# Editing a minibinder against ribonuclease VapC

Our target was ribonuclease VapC: MPVVDASVVIDWVAPGVSATAPAVKFFDRLARASLEIAGPRLLLEEVSNALLSGVRRRRWSGAAADASHVLLLSLPVRLAADHRDLDRAWELARRYDNHPIYDMIYVALAERTATELVTADEALRRRLTHVDWIVGPDQAAI

Our starting point was this 79-residue minibinder: MTLRQMVAHELIQTAAAGPDGAEDVKRLANKLLDAGILDTFTKDEMDKLYLVIGHLIGLEDEQNRRDYEEFKRRYKARQ

Predicted complex (target, then binder):
Amino acid sequence: MPVVDASVVIDWVAPGVSATAPAVKFFDRLARASLEIAGPRLLLEEVSNALLSGVRRRRWSGAAADASHVLLLSLPVRLAADHRDLDRAWELARRYDNHPIYDMIYVALAERTATELVTADEALRRRLTHVDWIVGPDQAAI
Amino acid sequence: MTLRQMVAHELIQTAAAGPDGAEDVKRLANKLLDAGILDTFTKDEMDKLYLVIGHLIGLEDEQNRRDYEEFKRRYKARQ
């Protein structure tokens, strides 16, 4: 049950994503395997905010964002809310040049649960290049 | 993840693909119904699919509302 971040989820639920996008292919593999995903509670807020940002910036209509939000809330996501992840995320953020805490919450959750973190964020992967379980959607074990 | 999330994803992408998105969504929804793909969906799954379709086609339009209600009627007739 991989941990996913908002970059992967938005690349699937948003309108107008390419059928060849790595996140689309990743979700196809999850669907075929009947697998769930994991994330911190903040995952749903981040994706919801990205959908609203797209409406404000006219990337898609409010109606399309409404449909995407219904899909978001139907995803088989196991949400975590554990104070240990924030404490660990703080340590990680300090180690990696005061990196923003939100990314490190995903890293801490994947570390604690001994699972991959799947992220489409190239900058995050470059910063943590020696962590072999932080992968792009095209590199995920499934 | 199951076929039901994949179907919702495909409807969203269909709506976004071109200028006739609402008509394309209706066409795809009817194809899925006629192919029997929706026959295995639970009531909860179908309720969510109805919400997705309704948002994408725009139920403020009278013809879209009629087509939406006909789709729902045809689904129920298959059950």

The site on VapC combined a region around Trp12, the Ala14–Val17 loop, and a helix carrying Ala67, Val70, Leu71 and Ser74. The binder faced it with its N-terminus and its first and third helices.

Every structure and outcome here was computed, and none was measured in an assay. Each candidate was made from, and compared with, the best design so far, which we'll call the baseline.

## A8Q

The A8Q variant was a keeper, predicted to bind far better. In the first helix, glutamine preserved alanine's packing against target Leu71 and added a hydrogen bond to Ser74, probably because its amide could reach where a methyl could not. This became the baseline.

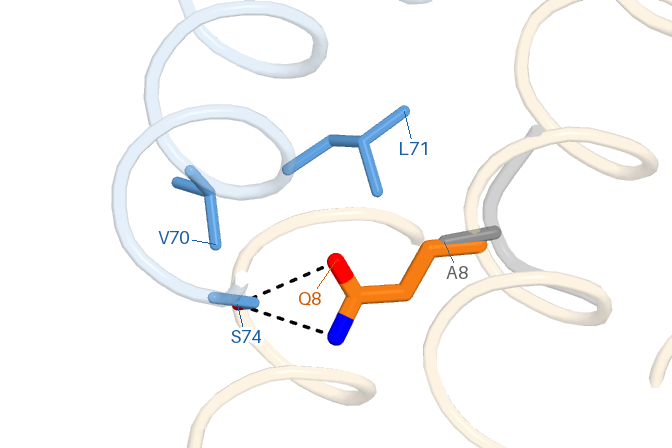
A8Q is shown with the old side chain gray, the new one orange, and target Val70, Leu71 and Ser74 blue. Throughout, dashed lines are the polar contacts of just the one model drawn; some don't hold up in repeat predictions, and the text doesn't count them.

## H9R

H9R was strongly unfavorable for predicted binding. Like histidine, arginine bonded to the backbone of target Trp12, and it added packing against Val24 and Leu71. But histidine's other hydrogen bond to Trp12 disappeared, and binder Met1 lost target Leu30 and Leu35, which may have outweighed the gains in this setting.

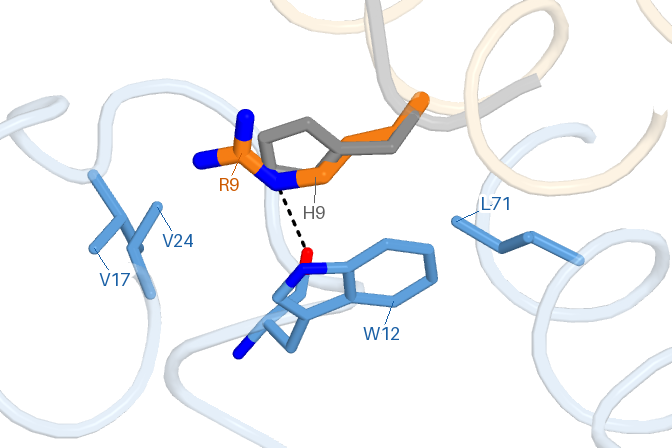
H9R is shown with target Trp12, Val24 and Leu71.

## M6L+H9R+T42S

With M6L+H9R+T42S, modelled recognition of the target deteriorated sharply. Binder Met6 had rested against target Trp12 and Ala31, whereas leucine only grazed Trp12. The losses seen with H9R recurred, and binder loop position 42 made no lasting contact. Blame could not be assigned to one edit.

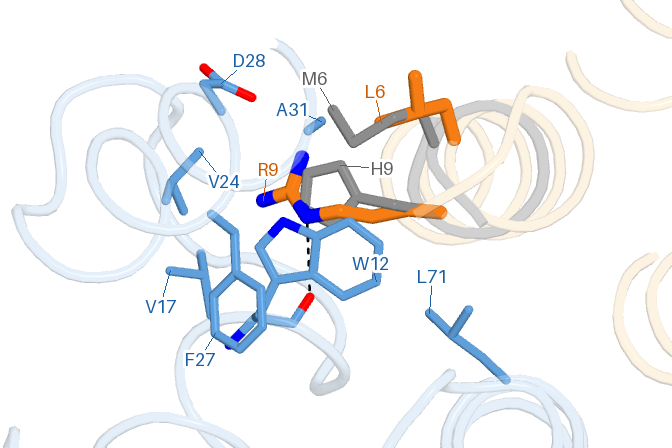
H9R and M6L appear with target Trp12, Val24 and Ala31.

## E45D

E45D was expected to weaken binding greatly, although neither acid, in the third helix, steadily touched the target. Elsewhere, binder Gln5 and Lys48 lost some packing while Arg4 gained a hydrogen bond. These contacts did not readily explain so large an effect.

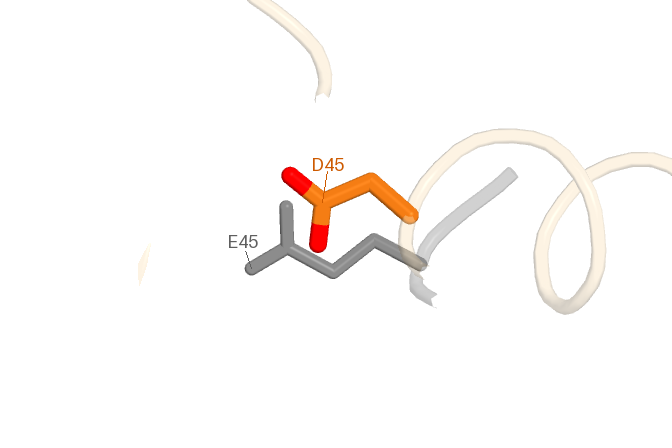
E45D is shown with no target residue near enough to draw.

## Q8T+I12G+L51Y

The Q8T+I12G+L51Y variant was dropped, predicted to bind far worse, and could not be placed reliably on the target. The replaced side chains had covered target Pro15, Ala67, Val70, Leu71 and Ser74, so several causes were possible.

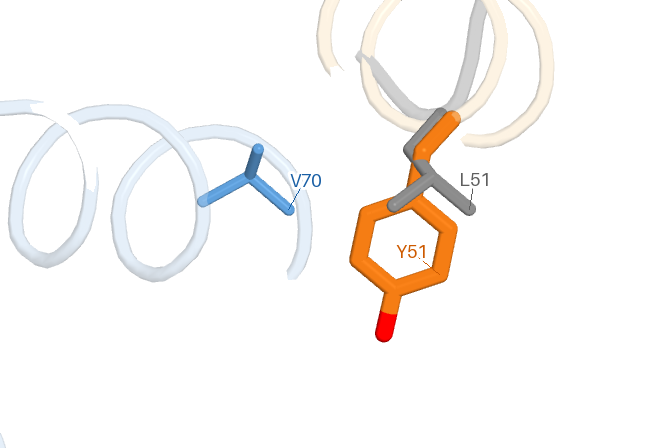
L51Y is shown by target Val70, with the variant laid onto the baseline's pose.

## I12Q

I12Q was highly unfavorable for computed binding and left the binder's placement uncertain. From the first helix, isoleucine had bridged target Pro15, Ala67 and Leu71. A polar amide probably suited that nonpolar patch poorly, since burying it means giving up hydrogen bonds to water.

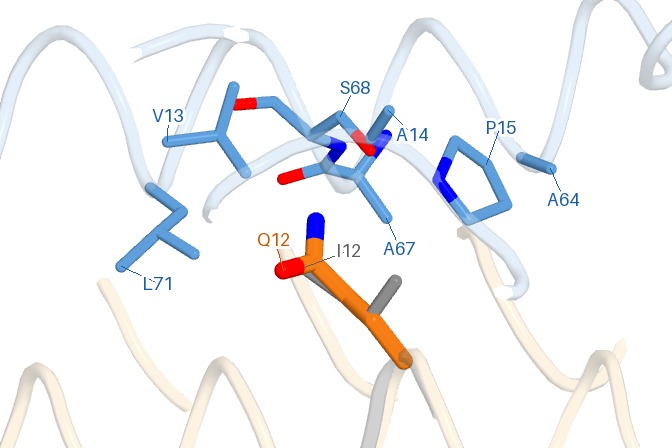
I12Q is overlaid on the baseline's pose among target Pro15, Ala67 and Leu71.

## Q5V+H9R+D24N

With Q5V+H9R+D24N, predicted recognition improved, and all three edits entered the baseline. In the first helix, Val5 gave up glutamine's backbone hydrogen bond to target Ser74 and its contact with Pro76, but gained Trp12. Binder Arg9 lay against target Trp12 and Leu71, while binder position 24 stayed off the interface.

Notice that H9R had appeared in two losing candidates, and binder Met1 lost the same contacts here. Perhaps nonpolar valine complemented arginine around target Trp12, but no candidate isolated the source of the gain.

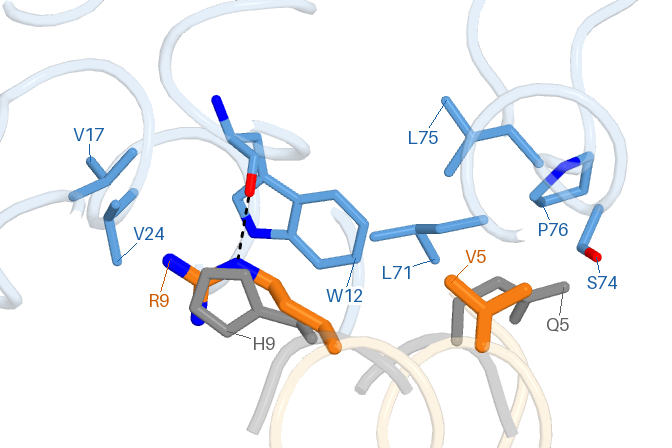
Q5V and H9R appear with target Trp12, Leu71, Ser74 and Leu75.

## Q8L+G54P+H55F

Q8L+G54P+H55F was expected to weaken binding. Binder Leu8 could not form glutamine's hydrogen bond to target Ser74, whereas binder Phe55 kept histidine's contacts with target Asp66 and Ala67. Proline made no steady contact but may have strained the third helix. Their effects could not be separated.

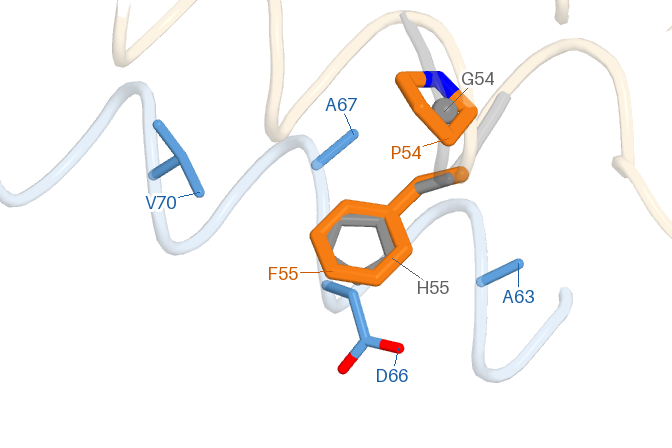
H55F and G54P appear with target Asp66, Ala67 and Val70.

## Q13R

The Q13R variant was discarded, with far worse predicted binding. Gln13, in the binder's first helix, had hydrogen-bonded to the backbone of target Ala14, Gly16 and Val17. Arginine merely brushed Ala19, suggesting that its length and shape did not match the loop.

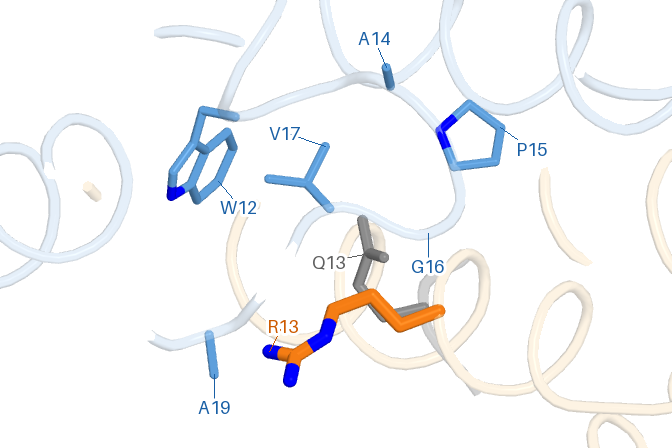
Q13R is shown with target Ala14 through Val17 and Ala19.

## V52F

V52F was very unfavorable for modelled binding, and no dependable arrangement of the complex emerged. Valine, in the third helix, had sat against target Val70, where there may have been too little room for an aromatic ring.

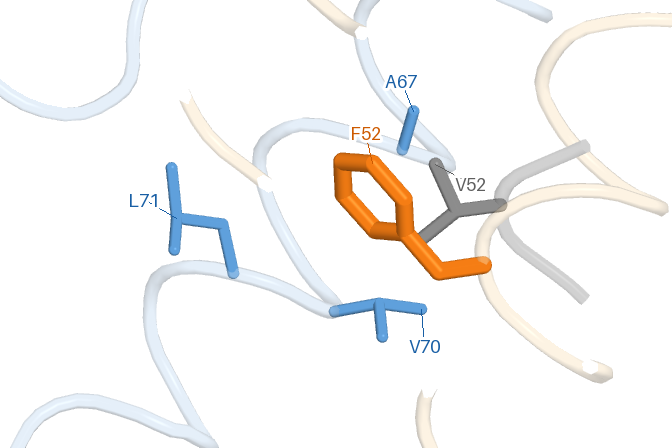
V52F is shown with target Ala67, Val70 and Leu71.

## Q13A

With Q13A, computed recognition deteriorated severely. Alanine lost both the hydrogen bonds to the target loop and the packing against Pro15. A longer and a shorter residue had now fared badly, pointing to glutamine's particular reach and amide chemistry.

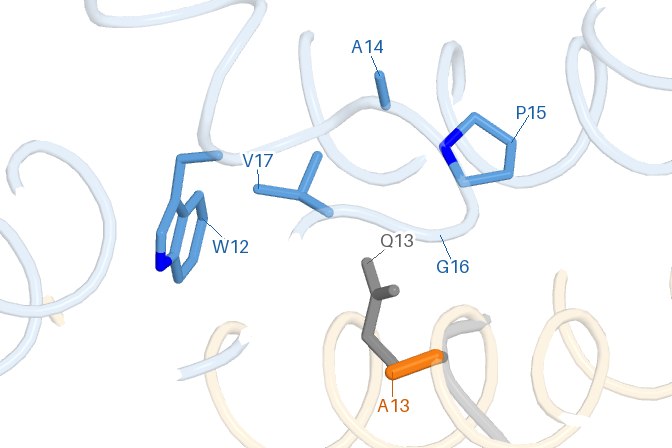
Q13A appears beside target Ala14 through Val17.

## M6W

M6W was expected to weaken binding. Methionine, in the first helix, had leaned on target Trp12, but tryptophan only skimmed Phe27, Asp28 and Ala31. Binder Val5 and Arg9 also lost their packing against target Trp12, as though the rigid ring had disturbed the whole cluster.

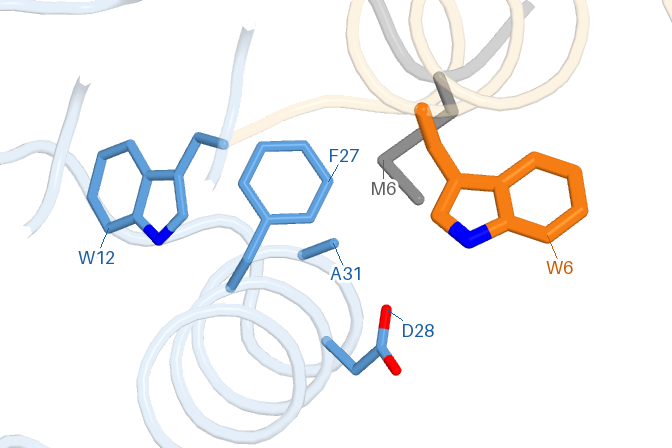
M6W is shown with target Trp12, Phe27, Asp28 and Ala31.

## A16M+K48Y+L56G

The A16M+K48Y+L56G variant was set aside, predicted to bind far worse and lacking a trustworthy placement. The original residues had touched target Pro15, Val70 and Ala67, respectively. Added bulk, lost leucine packing or a helix loosened by glycine could each have contributed.

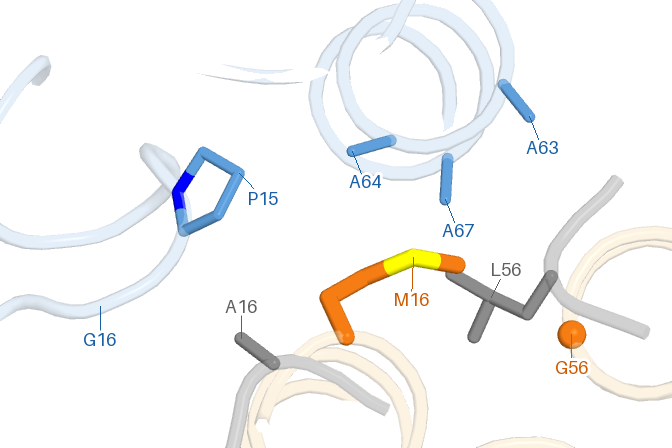
A16M and L56G are overlaid on the baseline's pose near target Pro15 and Ala67.

## R4L

R4L was favorable for predicted binding and joined the baseline. Arginine, early in the first helix, had bonded to the backbone of target Ser74, which leucine scarcely reached. Binder Lys48 also lost target Val70, so the contacts did not explain the improvement.

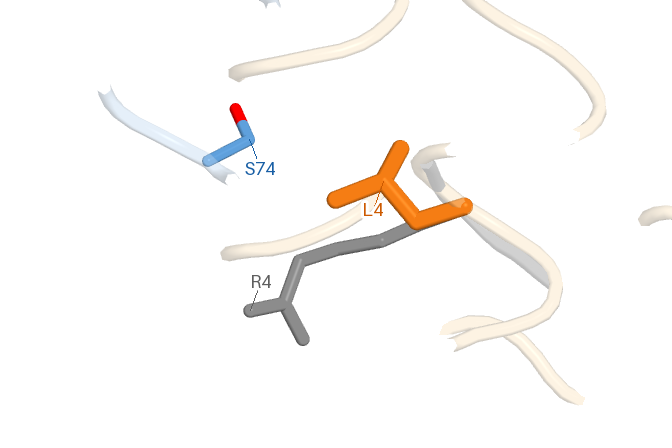
R4L is shown beside target Ser74.

## L4V+Q8S+Q13G

With L4V+Q8S+Q13G, modelled recognition fell steeply. Binder Val4 and Gly13 made no lasting contact, and Ser8 only grazed target Leu71. Losing both glutamines' hydrogen bonds was a plausible cause, consistent with the earlier edits at those positions.

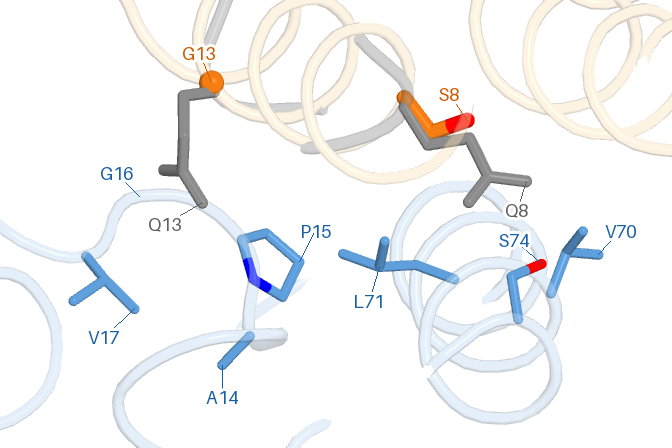
Q13G and Q8S appear with target Ala14 through Val17, Leu71 and Ser74.

## L56H

L56H was expected to weaken binding. Like leucine, histidine met target Ala67 from the third helix, yet binder Val5, Met6 and Arg9 all lost packing against target Trp12. The more polar ring may have shifted how the binder sat.

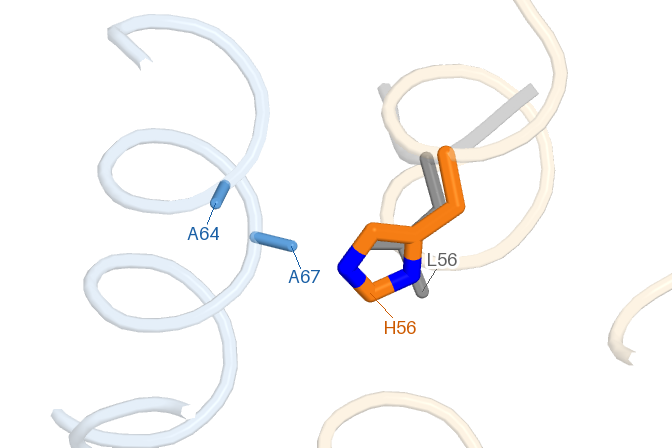
L56H is shown with target Ala64 and Ala67.

## A16K

The A16K variant was dropped, predicted to bind worse. In the first helix, lysine retained alanine's contact with target Pro15 and added Gly16, so the contacts alone gave no explanation. Confining a long, charged side chain against the loop may have carried a cost.

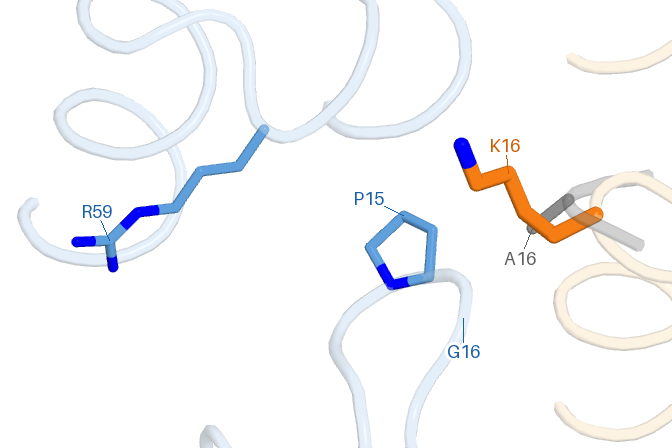
A16K is shown with target Pro15, Gly16 and Arg59.

## R4L+Q5V+A8Q+H9R+D24N

The best design overall was the R4L candidate, which also carried A8Q and Q5V+H9R+D24N. It was predicted to bind far better than the start, with a confidently modelled interface.

Its sequence was: MTLLVMVQRELIQTAAAGPDGAENVKRLANKLLDAGILDTFTKDEMDKLYLVIGHLIGLEDEQNRRDYEEFKRRYKARQ

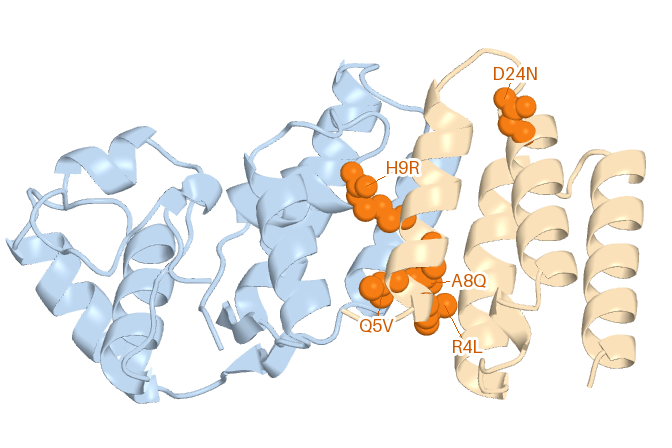
The whole final complex is shown with the target pale blue, the binder pale orange, and side chains that differ from the start as orange spheres.

So what did VapC want from a binder? The predictions favored a first helix with a nonpolar face and two well-placed amides. Binder Gln8 bonded to target Ser74, binder Gln13 to the backbone of the target loop, and between them hydrophobic Ile12 covered target Pro15, Ala67 and Leu71. Binder Met1, Val5, Met6 and Arg9 surrounded target Trp12, although that arginine was favored only together with Q5V+D24N. Leucine was preferred to arginine at binder position 4, for unclear reasons. From the third helix, Leu51 and Val52 met target Val70, while binder His55 and Leu56 met target Ala67.

The predictions argued against replacing either glutamine, putting polar residues at binder positions 12 or 56, aromatic bulk at 6 or 52, or lysine at 16. Even shortening binder Glu45, which had no steady target contact, was disfavored.